The target was a putative bacterial pre-16S rRNA nuclease, with this sequence: MSILSIDFGERRIGLAVSDPFETMALPLPPLERTNRVEDARRIAQTARDRGIRELVMGLPLTLQGERGPAAQKTEAFAELLRAALPEGEIHFVDERMTTAQASKVLIAADLSRKRRKQVIDGMAAALILDTYLARRKRP

The starting design was a 64-residue, two-helix minibinder: EEDDAEEEEEALVALIRAFFRRLLRRYFRRYFRRRLLGGEDAREEVEDRFEEYFDEYVDWFRRQ

The predicted pose of the binder on its target:
């Protein structure tokens, strides 16, 4: 069964999916935000269309490990998503470790900030998913 | 001006390609050592799957 990864951002929502055997992470084009309720409904429909019941969201904690404003927004969106997809399980991944890898890629590529950031948002979701899959299938 | 925009787009596509290749390398390093992949046909299928997603992502990007 596939897993859907969600990176809830300010302007776009990054998306990635796993293969049905949960071994590889594959980036998807980002979702342009409209409003939180409709965004959650569209993500829920994507999950239902693909038979996905396992969702992973990045949790942007502060450097000290606390739930700041960004983490609170992410958790609030997760509640909307739970309402839209009650059969789904939502897991959070601490972005402090996986965000370091995503930040390296995003920062190193910052030559045309606006368009580059738009294109790369889904890549963070794929790194979150890849890290989650690796932790579940420990060697 | 338009040459600059084209150059920037190609640089972004190259970045997307590099990122997809990084994911593919991480996948092979993780699962190849554990003997989860069966033979050359299985490896080629995984590579083809990543290429399909890369092409779709680039197509979306170019339409923006």
């Amino acid at each position: 069964m596939s897993i859907l990864s969600i990176d809830f951002g300010e302007r776009r929502i990054g998306l990635a999916v796993s293969d049905p055997f949960e071994t590889m992470a594959l980036p998807l084009p980002p979702l342009e935000r409209t409003n939180r309720v409709e965004d959650a409904r569209r993500i829920a429909q994507t999950a239902r269309d693909r038979g996905i019941r396992e969702l992973v969201m990045g949790l942007p904690l502060t450097l000290q490990g606390e739930r700041g404003p960004a983490a609170q927004k992410t958790e609030a969106f997760a509640e909307l998503l739970r309402a839209a997809l009650p059969e789904g399980e939502i897991h959070f991944v601490d972005e402090r470790m996986t965000t370091a890898q995503a930040s390296k890629v995003l920062i190193a590529a910052d030559l045309s900030r606006k368009r580059r950031k738009q294109v790369i948002d889904g890549m963070a979701a794929a790194l979150i998913l890849d890290t989650y899959l690796a932790r579940r299938k420990r060697p | 001006e338009e040459d600059d925009a084209e150059e920037e787009e190609e640089a972004l596509v190259a970045l997307i390609r590099a990122f997809f290749r990084r994911l593919l390398r991480r996948y092979f390093r993780r699962y190849f050592r554990r003997r989860l992949l069966g033979g050359e046909d299985a490896r080629e299928e995984v590579e083809d799957r990543f290429e399909e997603y890369f092409d779709e992502y680039v197509d979306w990007f170019r339409r923006q």

The site centred on the target's mostly nonpolar stretch from Thr23 to Pro30 and a helix bearing Val119, Met123, Leu127 and Asp130. The binder's first helix touched both, while its second lay mainly along the former. All structures and binding outcomes here came from a prediction model, not from measurement.

Each design carried mutations in the binder and was compared with the reference, the best design up to that point.

## Design 1: position 18

The first mutation was alanine 18 to arginine, at a first-helix position with no steady target contact. Predicted binding was essentially unchanged. Arg18 only grazed the target's Val105, probably leaving its charge in solvent. The starting design remained the reference.

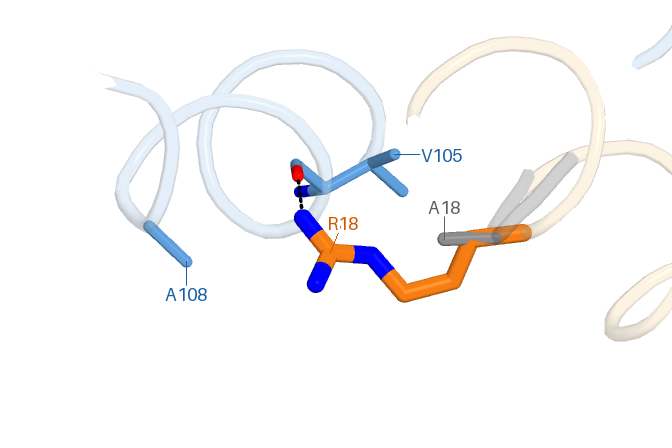
Alanine 18 to arginine near target Val105 and Ala108, with the old side chain gray, the new one orange and target residues blue. In every panel, a dashed line is a polar contact in that particular model; the text goes by what most predictions agree on, which may be fewer bonds.

## Design 2: position 27

This design changed tyrosine 27 to histidine. In the first helix, the tyrosine had rested against the target's Thr23 and Met24. The modelled interaction got much weaker, and the mutation was dropped. No reliable pose emerged, but a smaller, more polar ring plausibly covered the methionine less well.

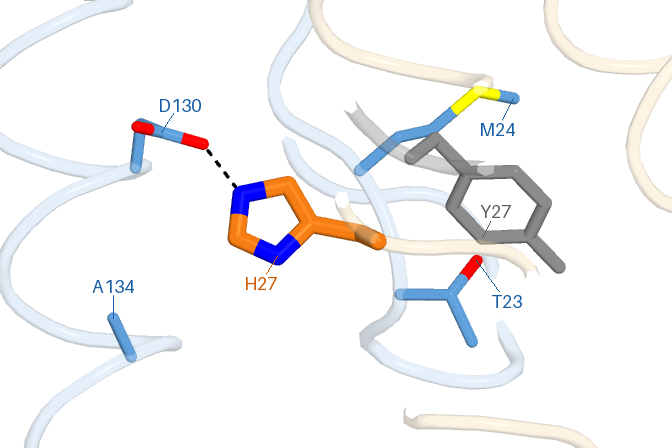
Tyrosine 27 to histidine, with target Thr23, Met24, Asp130 and Ala134.

## Design 3: position 60

Near the end of the second helix, the mutation was tryptophan 60 to phenylalanine. The tryptophan had lain against target Pro29 and Pro30. The change was predicted to weaken binding and was not kept. The binder's placement became uncertain. Prolines stack well on aromatic faces, and phenylalanine may have been too small to span both.

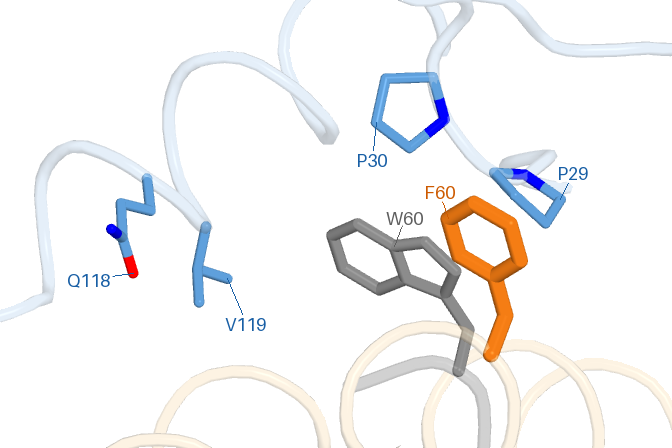
Tryptophan 60 to phenylalanine, with target Pro29, Pro30, Gln118 and Val119.

## Design 4: positions 26, 27 and 53

Three mutations came together: arginine 26 to asparagine, tyrosine 27 to phenylalanine and tyrosine 53 to aspartate. Arg26 had formed a salt bridge with target Asp130, Tyr27 had touched target Thr23 and Met24, and Tyr53 had covered target Val17, Leu26 and Leu28.

Predicted binding weakened greatly, so all were discarded. The model gave no dependable pose. Losing the salt bridge and putting a charge against nonpolar residues were both plausible costs, but their effects could not be separated.

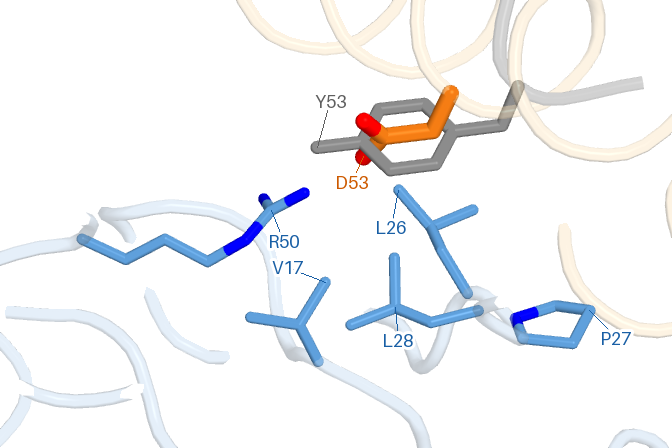
Tyrosine 53 to aspartate, with target Val17, Leu26, Pro27, Leu28 and Arg50.

## Design 5: position 19

Next came phenylalanine 19 to tryptophan, in the first helix. The phenylalanine had nestled against the target's Met123, Ala126 and Leu127. The modelled interaction became far weaker, and the reference stood. Without a trustworthy pose, the cause could only be inferred: the larger ring system may have crowded an already snug site.

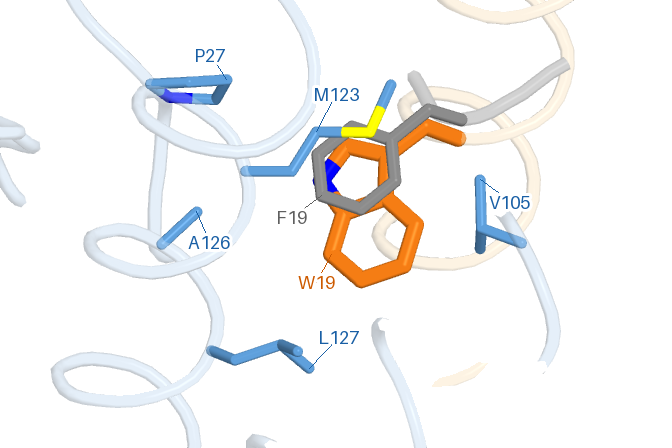
Phenylalanine 19 to tryptophan, with target Pro27, Val105, Met123, Ala126 and Leu127.

## Design 6: position 57

The mutation here was tyrosine 57 to histidine. From the second helix, Tyr57 had stretched across target Pro27, Leu28, Pro29 and Pro30. Histidine was predicted to weaken binding sharply and was rejected. The complex could not be modelled with confidence. As at position 27, histidine probably offered too little nonpolar surface.

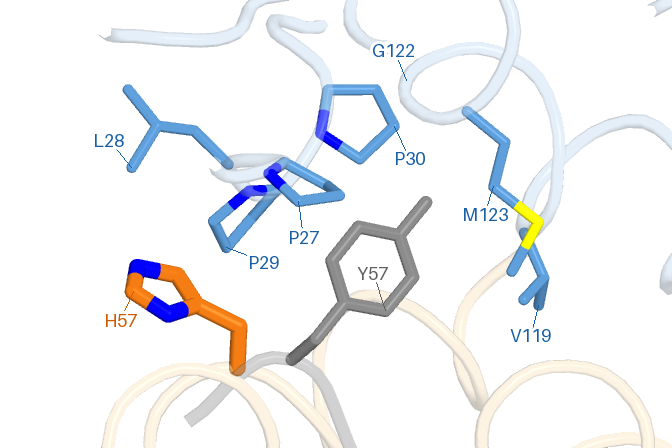
Tyrosine 57 to histidine, laid onto the earlier design's pose, with target Pro27 to Pro30, Val119, Gly122 and Met123.

## Design 7: position 53

This design changed tyrosine 53 to arginine, replacing the second-helix ring that covered target Val17, Leu26 and Leu28. The modelled interaction again got much weaker, leaving the reference in place. No convincing pose was found. Both designs with a charge here had fared badly, suggesting that this greasy patch needed an uncharged partner.

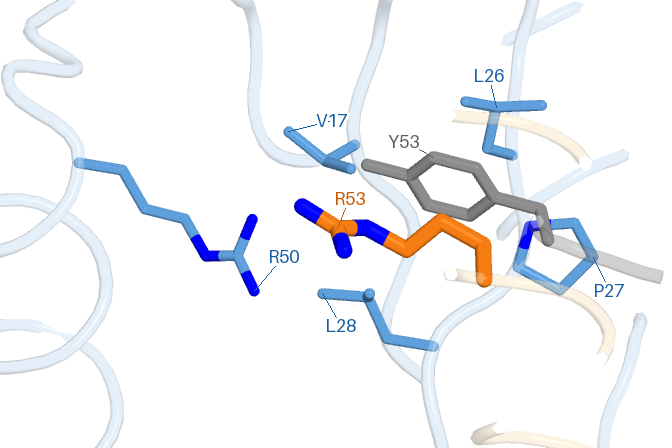
Tyrosine 53 to arginine, with target Val17, Leu26, Pro27, Leu28 and Arg50.

## Design 8: position 15

In the first helix, the mutation was leucine 15 to glycine. The leucine had contacted target Ala109. Predicted binding hardly moved, and leucine stayed. Gly15 merely brushed target Leu106, Ala109, Leu111 and Met123. Since even removing the side chain was tolerated, its contact apparently contributed little.

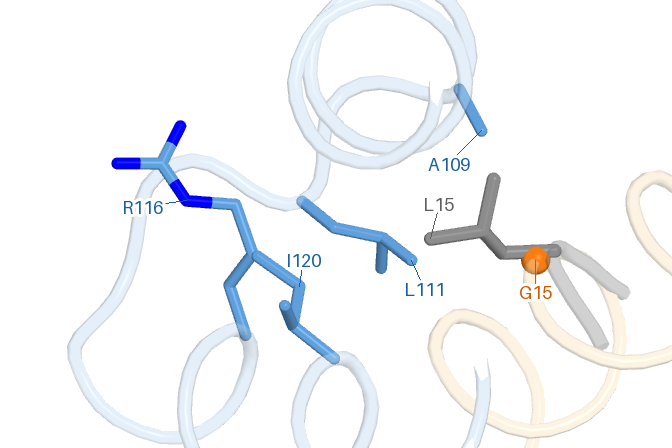
Leucine 15 to glycine, with target Ala109, Leu111, Arg116 and Ile120.

## Design 9: position 12

One helical turn earlier, the mutation was leucine 12 to isoleucine. Leu12 had leaned on the target's Arg115. This was predicted to strengthen binding, and the design became the reference.

Ile12 kept the same partner. Elsewhere, binder Arg49 reached target Met24 and binder Phe61 reached target Arg115, while binder Arg30 lost its hydrogen bond to the backbone of target Thr23. The local contact did not explain the gain, though the new shape may have subtly reseated the binder.

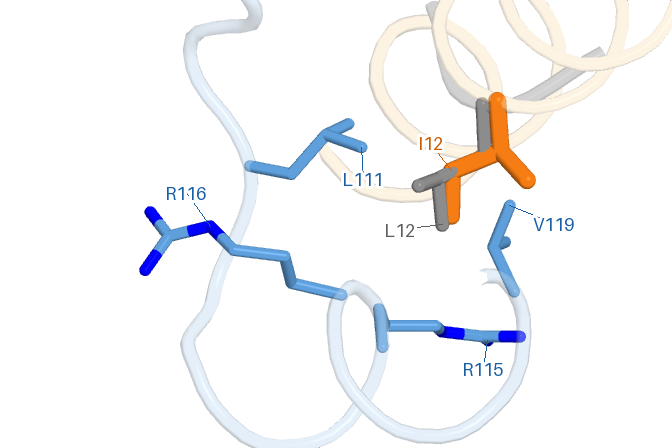
Leucine 12 to isoleucine, with target Leu111, Arg115, Arg116 and Val119.

## Design 10: position 22

This design changed arginine 22 to tyrosine, where the first-helix arginine had lain against target Val105. The modelled interaction got stronger, making this the new reference. Tyr22 only lightly touched target Gln101 and Leu127, while binder Arg26 gained close contact with target Asp130. A neutral ring may have suited the partly nonpolar surroundings, although such slight contacts did not establish that.

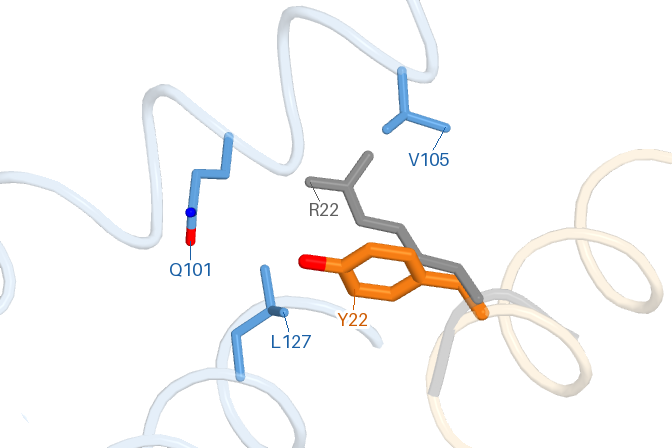
Arginine 22 to tyrosine, with target Gln101, Val105 and Leu127.

## Design 11: position 15

The next mutation was leucine 15 to methionine. In the current reference, the leucine touched target Leu106. The modelled interaction was about as strong as before, so the reference was retained. Flexible Met15 reached target Leu106, Ala109, Leu111 and Val119, showing that wider contact need not improve a prediction.

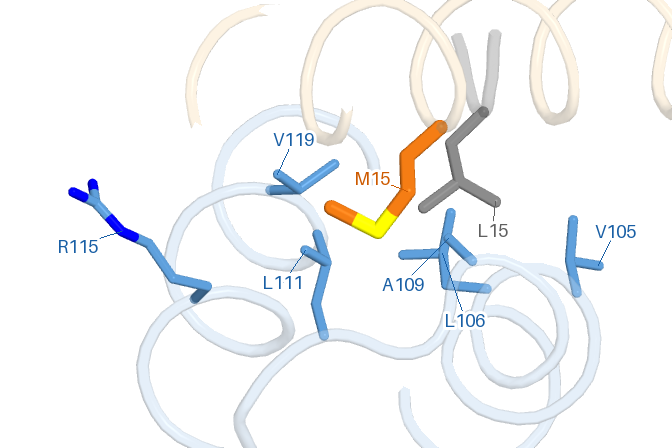
Leucine 15 to methionine, with target Val105, Leu106, Ala109, Leu111, Arg115 and Val119.

## Design 12: positions 15, 22 and 50

This design combined leucine 15 to methionine, tyrosine 22 to phenylalanine and phenylalanine 50 to tyrosine. Leu15 had touched target Leu106, Tyr22 had skimmed target Gln101 and Leu127, and Phe50, in the second helix, had covered target Met24 and Leu26.

Predicted binding stayed level, and none was adopted. Met15 met target Ala109, Leu111, Val119 and Met123, and Phe22 settled against target Val105 and Leu127. Tyr50 kept the old ring's partners and added a hydrogen bond to the backbone of target Ala25. These conservative changes may have been individually neutral or offset one another.

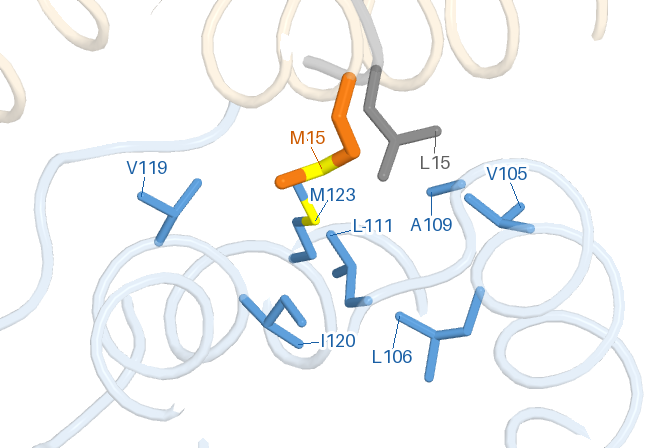
Leucine 15 to methionine, with target Val105, Leu106, Ala109, Leu111, Val119, Ile120 and Met123.

## Design 13: position 31

Late in the first helix, the mutation was tyrosine 31 to phenylalanine. Tyr31 had rested on target Thr23. Removing the hydroxyl was predicted to weaken binding, so the tyrosine remained. Phe31 had no steady target contact, although binder Arg30 regained its hydrogen bond to the backbone of target Thr23. The lost side-chain contact was the likeliest cost.

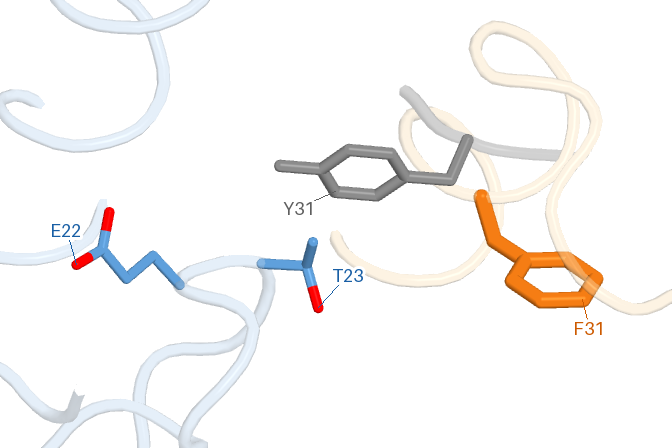
Tyrosine 31 to phenylalanine, with target Glu22 and Thr23.

## Design 14: position 12

Here the mutation was isoleucine 12 to valine, at the residue lying against target Arg115. The modelled interaction showed no real change, and isoleucine was kept. Val12 contacted target Arg116 and Val119 instead. Valine and isoleucine both branch close to the backbone, a shape that may have suited this position better than leucine's.

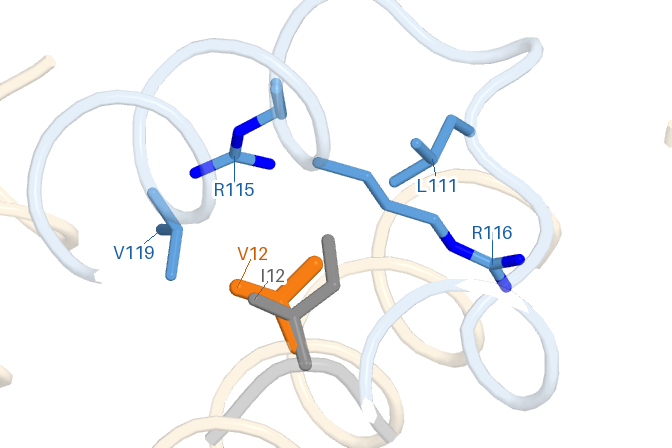
Isoleucine 12 to valine, with target Leu111, Arg115, Arg116 and Val119.

## Design 15: positions 31, 49 and 50

The mutations were tyrosine 31 to methionine, arginine 49 to isoleucine and phenylalanine 50 to tyrosine. Tyr31 had touched target Thr23, while Arg49 and Phe50 had both lain against target Met24 and Leu26. Together they were predicted to strengthen binding, and this design became the reference.

All three new residues kept those partners, and Tyr50 again hydrogen-bonded to the backbone of target Ala25. Binder Arg30 bonded to the backbone of target Thr23 and touched target Leu133, whose backbone also accepted a hydrogen bond from binder Arg34. Isoleucine plausibly matched its nonpolar partners better than arginine, and Met31 held the contact that Phe31 had lost, but no single mutation could be credited.

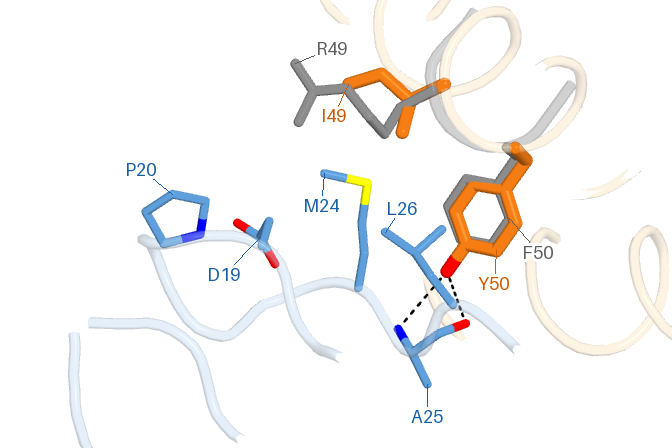
Phenylalanine 50 to tyrosine and arginine 49 to isoleucine, with target Asp19, Pro20, Met24, Ala25 and Leu26.

## Design 16: positions 1, 44 and 50

This design joined glutamate 1 to asparagine, glutamate 44 to arginine and tyrosine 50 to methionine. Neither glutamate had steadily touched the target, whereas Tyr50 had contacted target Met24, Leu26 and the Ala25 backbone. The modelled interaction got weaker, and the set was dropped.

Asn1 and Arg44 also stayed clear of the target. Met50 kept the nonpolar contacts but lost the hydrogen bond. Other contacts came and went: binder Tyr53 gained a hydrogen bond to target Arg50, for example, while binder Trp60 left target Arg12. Losing Tyr50 was the most direct explanation, though the charge changes could have contributed.

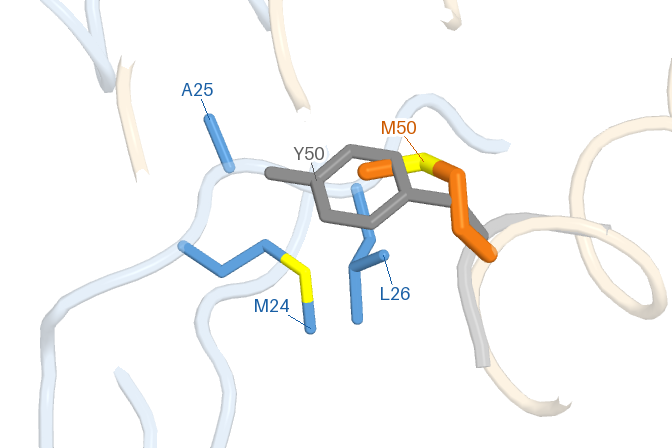
Tyrosine 50 to methionine, with target Met24, Ala25 and Leu26.

## Design 17: position 15

The mutation leucine 15 to methionine was tried in the newer reference, where Leu15 touched target Leu106, Leu111 and Val119. Predicted binding was about the same, and leucine stayed. Met15 kept those partners and added target Ala109, again suggesting a tolerant position.

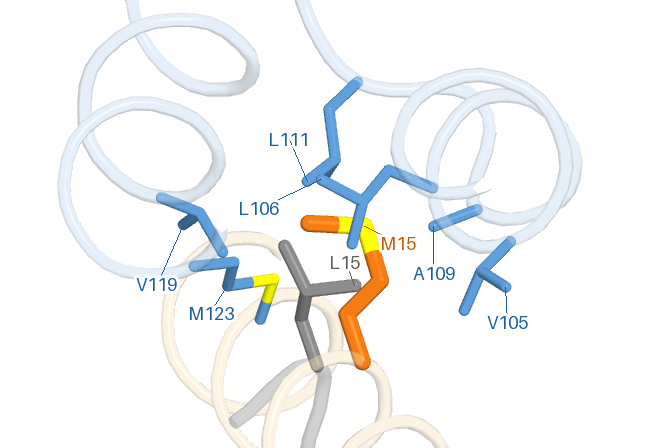
Leucine 15 to methionine, with target Val105, Leu106, Ala109, Leu111, Val119 and Met123.

## The resulting binder

Design 15 was the best overall, with this sequence: EEDDAEEEEEAIVALIRAFFRYLLRRYFRRMFRRRLLGGEDAREEVEDIYEEYFDEYVDWFRRQ

It carried Ile12, Tyr22, Met31, Ile49 and Tyr50. Its interface was modelled confidently, and it was predicted to bind far more strongly than the starting design.

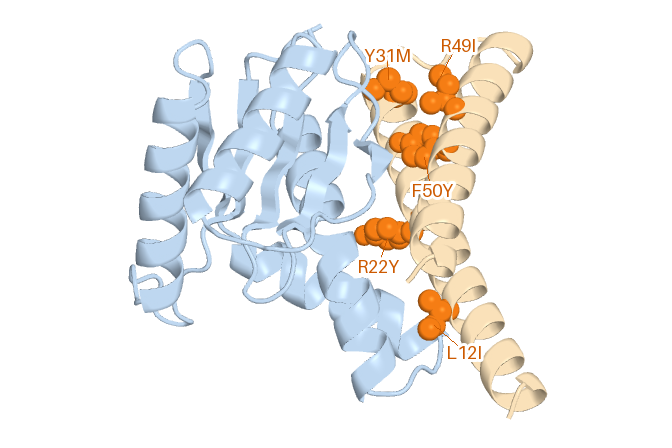
The whole final complex, with the target pale blue, the binder pale orange and side chains that differ from the start as orange spheres.

## What the target wanted

The predictions favored a fitted aromatic core on the binder: Phe19 against target Met123, Ala126 and Leu127; Tyr27 against target Thr23 and Met24; Tyr53 on target Val17, Leu26 and Leu28; and Tyr57 and Trp60 over the target's prolines.

Around that core, they favored isoleucine or valine at binder position 12, an aromatic at 22, and Met31, Ile49 and Tyr50 as a set along target Thr23 to Leu26. Binder Arg26 and Arg30 formed salt bridges with target Asp130, and binder Arg34 bonded to nearby target backbone, though none was tested alone. Binder positions 15 and 18 tolerated the changes tried.

The predictions argued against a charge at binder position 53, histidine at 27 or 57, a larger ring at 19, a smaller ring at 60, and phenylalanine at 31.